Designing a minibinder against a retrotransposon gag domain-containing protein

The target is a retrotransposon gag domain-containing protein, possibly a single domain of it.

Target sequence: MEHAPKMDWTTDNPAESFKLFSQRIELYFKAKKVPTAEQTTHILLQVGEEGLRRYNSWTLTDDDEQTPAAILKRFREQLEPSENFRVARLKLMAFRQGPSESLDNFVNKCKLQAIKCDFSTEETNERIIELIIANTTDADYQKNLLSQKQVA

Starting binder sequence: RRSKRSQKKYLEAYIKKVEDAVESGDVDEEDFKDLKDLYEKWEDADDDDEEAKKYFKKVLRLYFKLLN

A model of the two together, with the target as the first chain:
């Protein structure tokens, strides 16, 4: 690792490219024993003109937002914001009303999870409606006829 | 399939909540009438009809609009 890695913004998948760049530049810092105080400068030089343009568009107010790790994290989040939402959305889709769970508690649980999903109010309501439909299908009928453990 | 029985429990609970909100003045009677009209259309549709699913969604959408 004789030369600092450079970020390639021209690929079809800049999010994956940055993930690799981030790994390589951290390895470079370790191998060359680059002091933490100098690492931010190295990152900003190696992300190139496009990376610096993005960096300059950010509003950074706290010192803990300007560490080398925080800057790498901010680039990663800018390039992959949908991954966190995708995981949160998958979790919401798996929610089912519990046998003892009231309708109000189920709906509130879904609303709290939907906050993490970056859904509009309308999208949140549509997702909850689809979950209610799923909970009121044939399985619910069979449980109601054969089980005495549900709260009316 | 008995989805309408389960759905009826949900809709009747929501209709009661909107009725209470009308009595408290938080929801006007015209909106409550619209909700009840949609419920009746849902009730009249066959269990396995896409129209039943359509009106079930419309009742819930109006409920969420009226009570958040």
């Amino acid at each position: 690792m004789e030369h600092a890695p450079k970020m390639d913004w021209t690929t079809d998948n800049p999010a994956e490219s940055f993930k690799l760049f981030s790994q390589r530049i951290e390895l470079y810092f370790k191998a060359k024993k680059v002091p933490t105080a100098e690492q931010t400068t190295h990152i900003l030089l190696q992300v190139g003109e496009e990376g610096l343009r993005r960096y300059n568009s950010w509003t950074l107010t706290d010192d803990d937002e300007q560490t080398p790790a925080a800057i790498l994290k901010r680039f990663r989040e800018q390039l992959e914001p949908s991954e966190n939402f995708r995981v949160a959305r998958l979790k919401l889709m798996a929610f089912r009303q519990g046998p003892s769970e009231s309708l109000d508690n189920f709906v509130n649980k879904c609303k709290l999870q939907a906050i993490k999903c970056d859904f509009s109010t309308e999208e949140t309501n549509e997702r909850i409606i689809e979950l209610i439909i799923a909970n009121t299908t044939d399985a619910d009928y069979q449980k109601n006829l054969l089980s005495q453990k549900q709260v009316a | 399939r008995r989805s309408k029985r389960s759905q009826k429990k949900y809709l009747e609970a929501y209709i009661k909540k909107v009725e209470d909100a009308v009595e408290s003045g938080d929801v006007d009677e015209e909106d409550f009438k619209d909700l009840k009209d949609l419920y009746e259309k849902w009730e009249d549709a066959d269990d396995d009809d896409e129209e039943a699913k359509k009106y079930f969604k419309k009742v819930l959408r109006l409920y969420f609009k009226l009570l958040n």

Every structure and binding outcome here is a computed prediction, and none comes from an experiment.

The first mutant changes the binder's Gln7 to Asn. Gln7, in helix 1, lies against the target's Thr136 and hydrogen bonds to it. Would you expect this to push predicted affinity up or down? Down. The mutant cannot be placed on the target with confidence. Asn keeps the amide but is one carbon shorter, so it may fall short of Thr136.

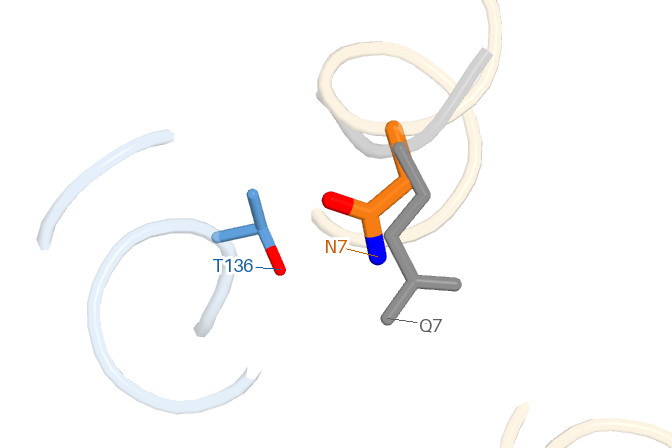
Binder Gln7 to Asn, overlaid on the earlier pose near Thr136, with the old side chain gray, the new one orange and target residues blue. Here and below, any dashes link polar atoms that lie close in one sampled model; a bond that most other predictions lack is treated as absent in the text.

The binder's Tyr10, also in helix 1, hydrogen bonds to the target's Gln97 and rests on Leu103, Ile132 and Thr136. What does Tyr10 to Lys do to the modelled strength of the complex? It weakens it, and no reliable binding arrangement emerges. A charged amine is probably costly to bury beside leucine and isoleucine.

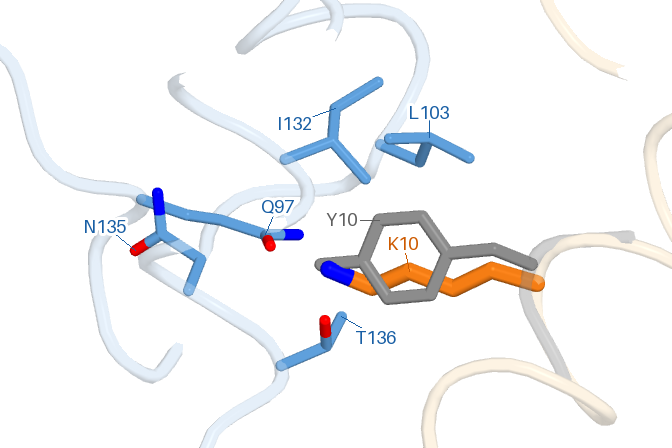
Tyr10 to Lys, overlaid on the earlier pose near target Gln97, Leu103, Ile132 and Thr136.

Now take binder Gln7 to Glu together with Phe64 to His. Gln7 contacts the target's Thr136, while Phe64, in helix 3, sits against Asn125 and Ile129. Does predicted binding go down? Yes, and the binder's position becomes uncertain. The added charge or the more polar ring could be responsible.

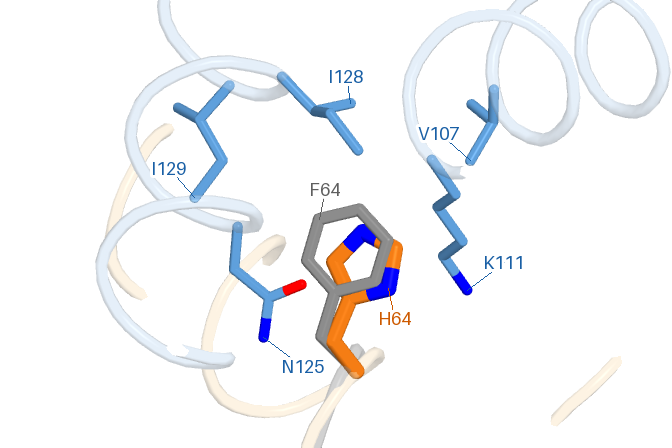
Phe64 to His, overlaid on the earlier pose near target Val107, Asn125, Ile128 and Ile129.

Next come binder Arg1 to Lys and Leu60 to Glu. Arg1 has no steady target contact, and Leu60, in helix 3, covers the target's Ile129 and Ile132. Which way does predicted affinity move? Down, with no dependable placement. A carboxylate against two isoleucines is the likelier culprit, though it is not tried alone.

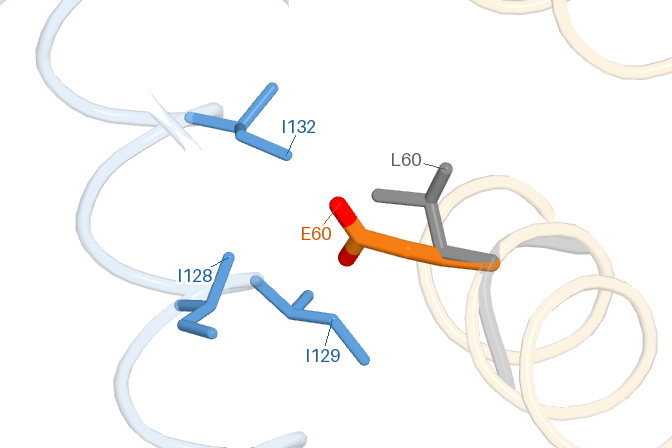
Leu60 to Glu, overlaid on the earlier pose near target Ile128, Ile129 and Ile132.

Consider binder Ala13 to His with Lys57 to Arg. Ala13, in helix 1, makes no lasting contact. Lys57, in helix 3, lies across the target's Ile129 and Ile133 and forms a salt bridge with Glu130. What happens to the complex? It is predicted to strengthen, and this mutant becomes the running best. His13 reaches the target's Leu103 and hydrogen bonds to Asp104, while Arg57 keeps Glu130 and Ile133. The binder's Arg61 gains Ile129, and Gln7 loses its hydrogen bond. Histidine's extra reach plausibly helps, but either change could contribute.

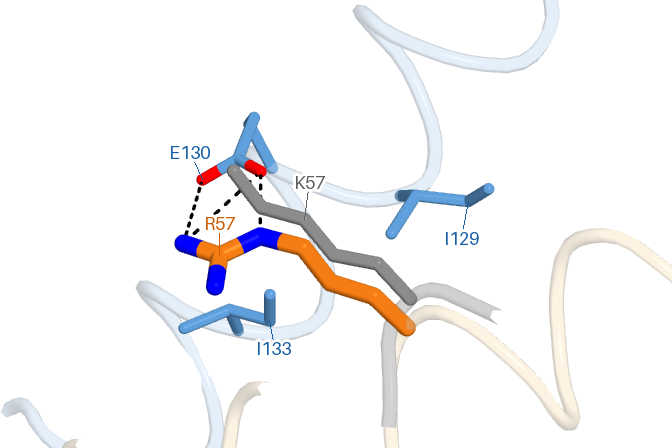
Lys57 to Arg beside target Ile129, Glu130 and Ile133.

On that design, try Tyr10 to Leu and Lys17 to Arg. Tyr10 now touches the target's Leu145 as well as its earlier partners, and Lys17, further along helix 1, forms a salt bridge with Asp104. Does modelled binding fall? It does, and the mutant finds no convincing position. Leu is still hydrophobic and Arg still positive, so shape may be the trouble at either site.

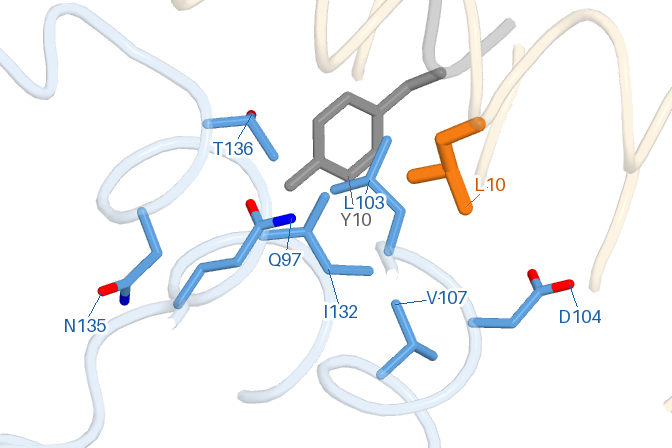
Tyr10 to Leu among target Gln97, Leu103, Ile132 and Thr136.

In the running best, Phe64 contacts the target's Val107, Asn125, Ile128 and Ile129. Would Phe64 to Leu raise or lower predicted affinity? It lowers it. Leu64 keeps three of those partners but misses Val107, and the binder's Ser6 and Lys53 lose their packing on Thr136 and Ile133. The smaller side chain seems to fill this site less well than the flat ring.

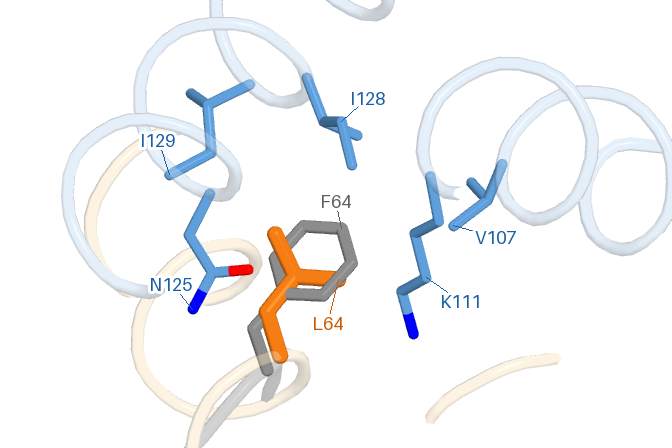
Phe64 to Leu beside target Val107, Asn125, Ile128 and Ile129.

The binder's Ser6, in helix 1, rests on the target's Thr136. What does Ser6 to Ala do to the modelled complex? It strengthens it, giving a new running best. Ala6 touches both Thr136 and Leu146, the binder's Lys9 also reaches Leu146, and Ser3 hydrogen bonds to the backbone of Thr136. Dropping the hydroxyl probably suits this nonpolar spot, and alanine also favors a helix.

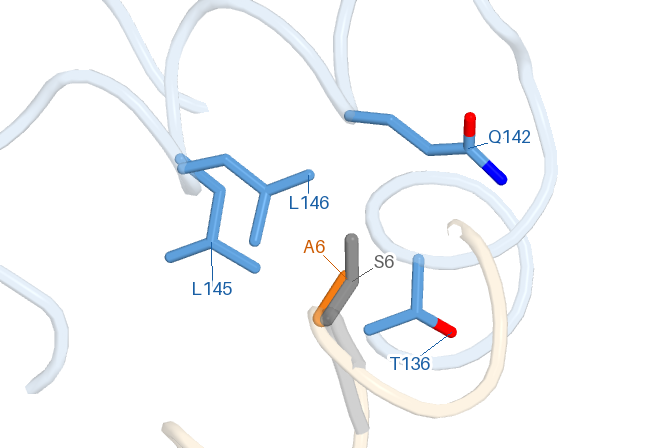
Ser6 to Ala beside target Thr136, Leu145 and Leu146.

Now pair binder Lys9 to Glu with His13 to Gln. Lys9 lies on the target's Leu145 and Leu146 and hydrogen bonds to the backbone of Gln148, while His13 engages Leu103 and Asp104. Does predicted binding drop? Yes, sharply. Glu9 finds a salt bridge with the target's Lys149 but gives up the old contacts, and Gln13 only grazes Leu103. One new charge pair apparently cannot repay those losses.

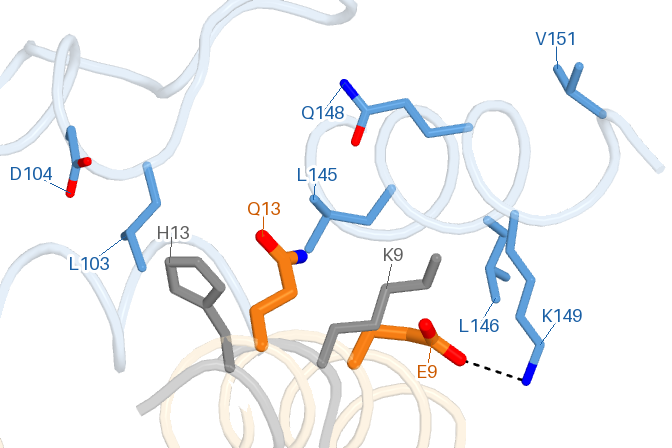
Lys9 to Glu and His13 to Gln near target Leu103, Asp104, Leu145, Leu146, Gln148 and Lys149.

Suppose the binder's Phe64, still against the target's Val107, Asn125, Ile128 and Ile129, goes to Trp. Up or down for predicted affinity? Far down, with no trustworthy arrangement of the complex. The double ring may be too bulky for a space that phenylalanine fits.

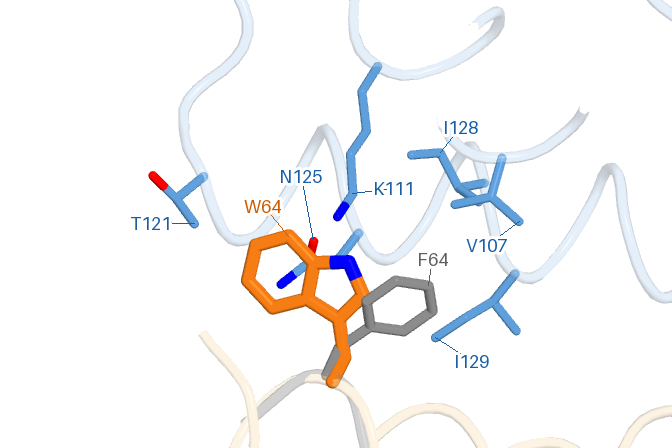
Phe64 to Trp, overlaid on the earlier pose near target Val107, Asn125, Ile128 and Ile129.

Take binder Ser3 to Asn with Phe64 to Ser. Ser3 hydrogen bonds to the backbone of the target's Thr136, and Phe64 occupies the site we just examined. How does the modelled complex respond? It weakens greatly, and the binder has no clear position. Serine would leave that largely hydrophobic site uncovered, though Asn3 may share the blame.

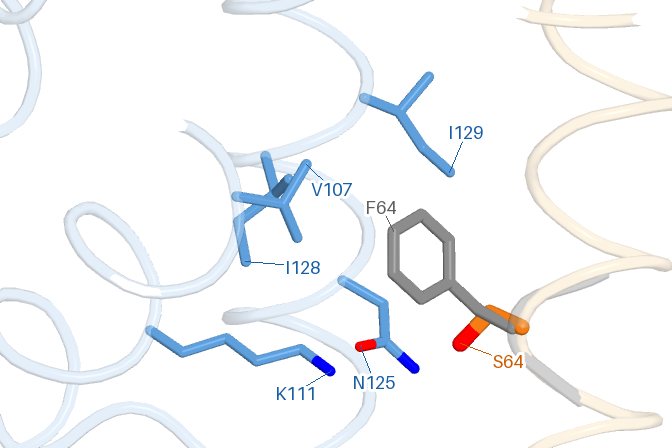
Phe64 to Ser, overlaid on the earlier pose near target Val107, Asn125, Ile128 and Ile129.

The binder's Tyr10 hydrogen bonds to the target's Gln97 and touches Leu103, Ile132, Thr136 and Leu145. After Tyr10 to Val, does predicted binding go down? No, it goes up, and this is the new running best. Val10 keeps Leu103, Ile132 and Leu145 and gives up Gln97 and Thr136. The binder's Ala6 gains Leu145, Tyr14 gains Leu103, and Asn68 hydrogen bonds to Asn125. A compact nonpolar group may let the binder settle more snugly. The earlier leucine differs in shape and came with a second change.

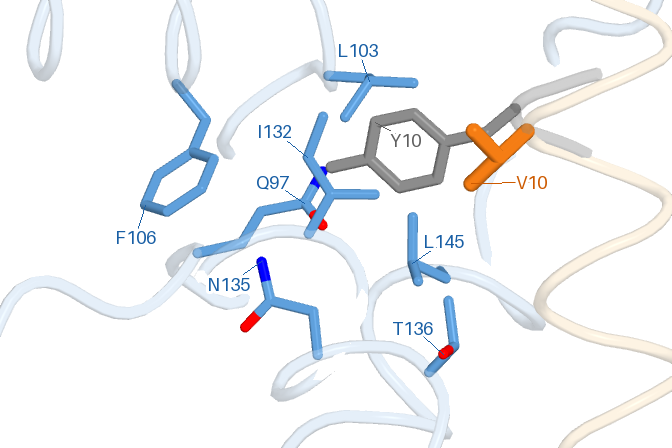
Tyr10 to Val among target Gln97, Leu103, Ile132, Thr136 and Leu145.

The binder's Arg2, at the start of helix 1, only brushes the target's Gln142 and Leu146. Does Arg2 to Glu move predicted affinity up or down? Neither, it seems, and Arg2 stays. Glu2 rests on Leu146, as does the binder's Arg5. Charge probably matters little at this edge.

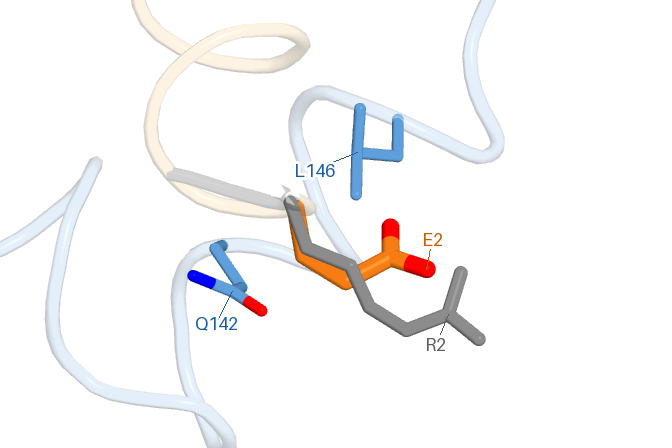
Arg2 to Glu near target Gln142 and Leu146.

Next are binder Phe56 to Tyr and Asn68 to Asp. Phe56, in helix 3, covers the target's Ile132 and Ile133, and the terminal Asn68 hydrogen bonds to Lys111 and Asn125. What do they do to predicted strength? Nothing notable, so neither is kept. Tyr56 hydrogen bonds to Thr136 and Asp68 forms a salt bridge with Lys111, but these residues let go of Ile132 and Asn125 respectively. The gains and losses may cancel.

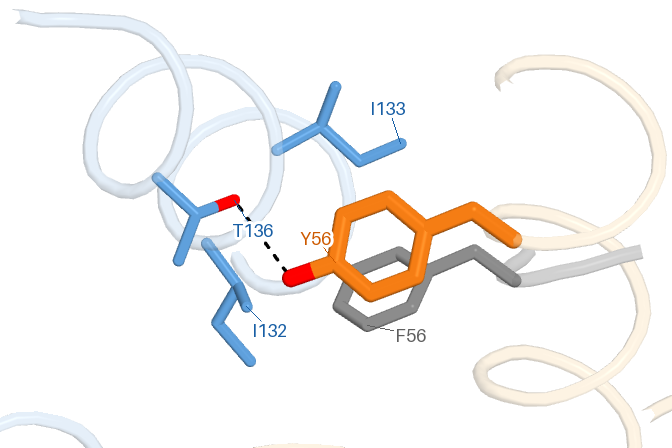
Phe56 to Tyr beside target Ile132, Ile133 and Thr136.

The binder's Lys53, in helix 3, leans on the target's Ile133. Does Lys53 to Leu reduce predicted binding? No, it stays about level, and the running best stands. Leu53 touches the same isoleucine, suggesting that lysine's carbon chain already does the job.

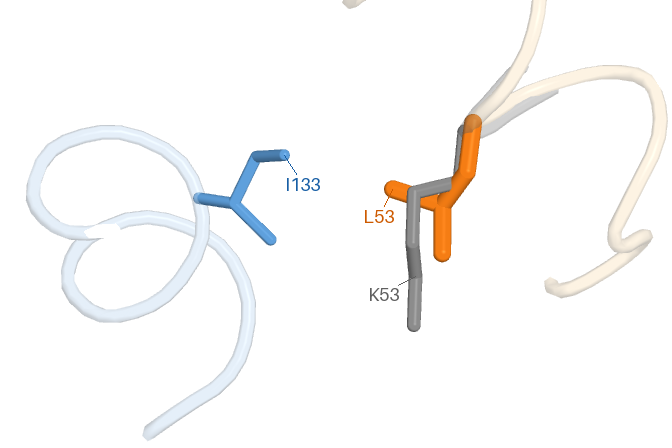
Lys53 to Leu beside target Ile133.

The binder's Val10 sits among the target's Leu103, Ile132 and Leu145. Where would you expect Val10 to Asn to take affinity? The prediction is steeply down. Asn10 retains only Leu103, and the binder's Ser3 and Lys9 each lose a hydrogen bond to the target's backbone. Since Asn is close to Val in size, its polarity is the likely problem.

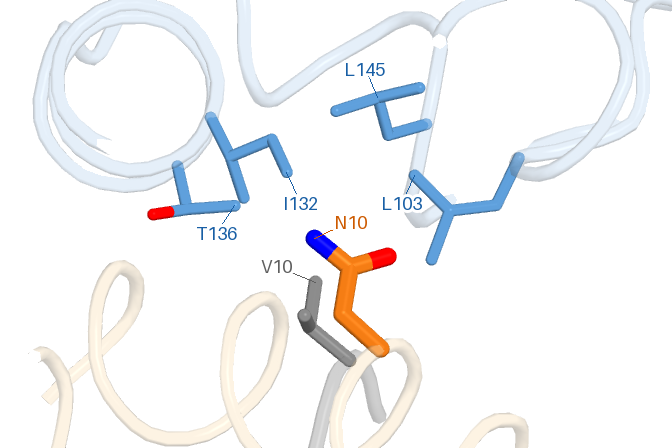
Val10 to Asn among target Leu103, Ile132, Thr136 and Leu145.

Now consider binder Arg1 to Ser and Glu50 to Arg, the latter in helix 3. Neither old residue steadily touches the target. What becomes of the modelled complex? It strengthens, and both changes join the running best. The new residues make no steady contact either, although the binder's Arg2 gains Leu146, Ser3 hydrogen bonds to Gln142, and Phe56 gains Thr136. The contacts do not explain how this arises, and the effect may be indirect.

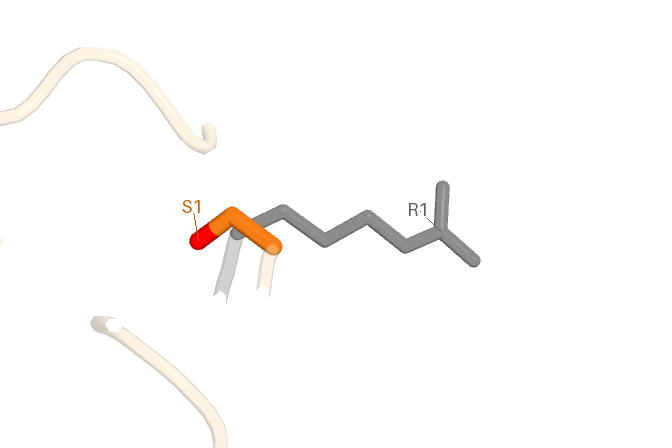
Arg1 to Ser, with no target residue close enough to draw.

Try binder Ala6 to Thr with Phe64 to Tyr. Ala6 nestles against the target's Thr136, Leu145 and Leu146, and Phe64 now contacts Val107, Asn125, Ile128 and Ile132. Does predicted binding decline? Yes, greatly, and the binder's placement becomes unreliable. Each change adds bulk and a hydroxyl to a mostly nonpolar site, so either could be at fault.

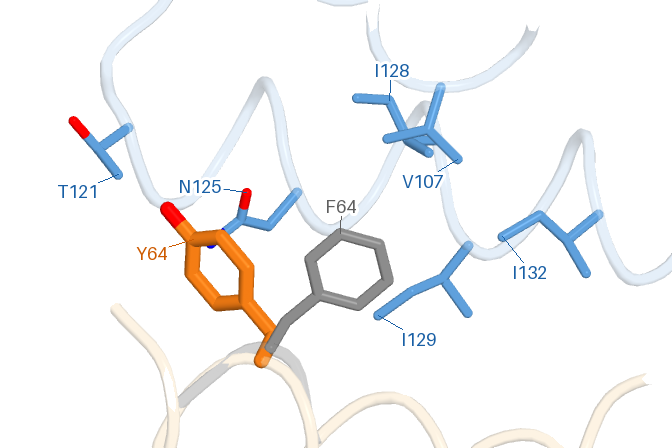
Phe64 to Tyr, overlaid on the earlier pose near target Val107, Asn125, Ile128 and Ile132.

Take binder Phe56 to Trp with Leu60 to Phe. Phe56 touches the target's Ile132, Ile133 and Thr136, and Leu60 touches Ile129 and Ile132. Is predicted affinity pushed up or down? Far down. Both new rings keep their isoleucine partners, but Trp56 misses Thr136, and the binder's Ala6, Lys9 and Arg61 lose Leu145, Leu146 and Ile129 respectively. The added bulk may prop the surfaces apart.

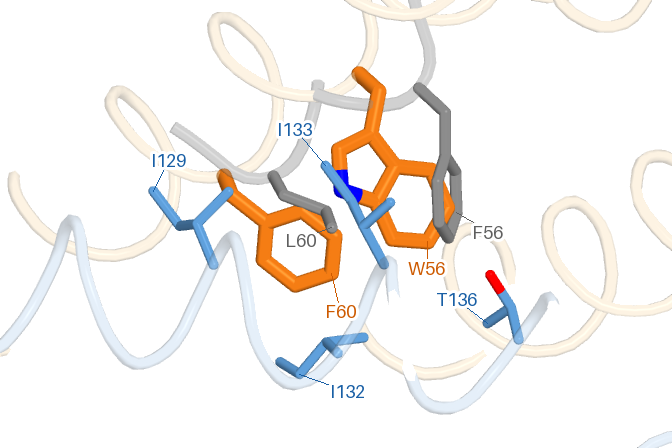
Phe56 to Trp and Leu60 to Phe against target Ile129, Ile132, Ile133 and Thr136.

The best design overall therefore carries Arg1 to Ser, Ser6 to Ala, Tyr10 to Val, Ala13 to His, Glu50 to Arg and Lys57 to Arg. It is predicted to bind far better than the start, with a confidently modelled interface.

Final binder sequence: SRSKRAQKKVLEHYIKKVEDAVESGDVDEEDFKDLKDLYEKWEDADDDDREAKKYFRKVLRLYFKLLN

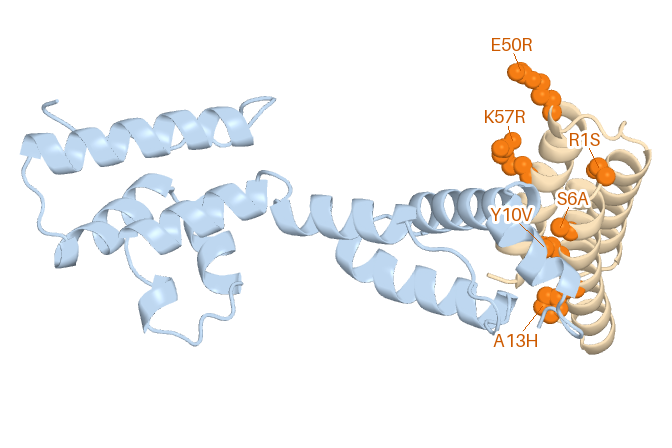
The final complex, with the target pale blue, the binder pale orange and side chains that differ from the start as orange spheres.

So what does this target want? The predictions favor closely fitted nonpolar side chains on binder helices 1 and 3. In helix 1, that means a small Ala6 against the target's Thr136, Leu145 and Leu146, and a compact Val10 against Leu103, Ile132 and Leu145. In helix 3, Phe56 and Leu60 cover the target's Ile129, Ile132 and Ile133, while Phe64 reaches Val107 and Ile128.

Around this core, the favored design has His13 and Lys17 facing the target's Asp104, Arg57 facing Glu130, Arg61 facing Glu126, and Ser3 and Lys9 hydrogen bonding to the target's backbone. Binder positions 2 and 53 appear tolerant. The predictions argue against Lys or Asn at position 10, a shorter amide at 7, and any of the tried replacements for Phe64. Paired changes also caution against charge at 60, enlarging 56 and 60 together, and giving up Lys9 and His13 together.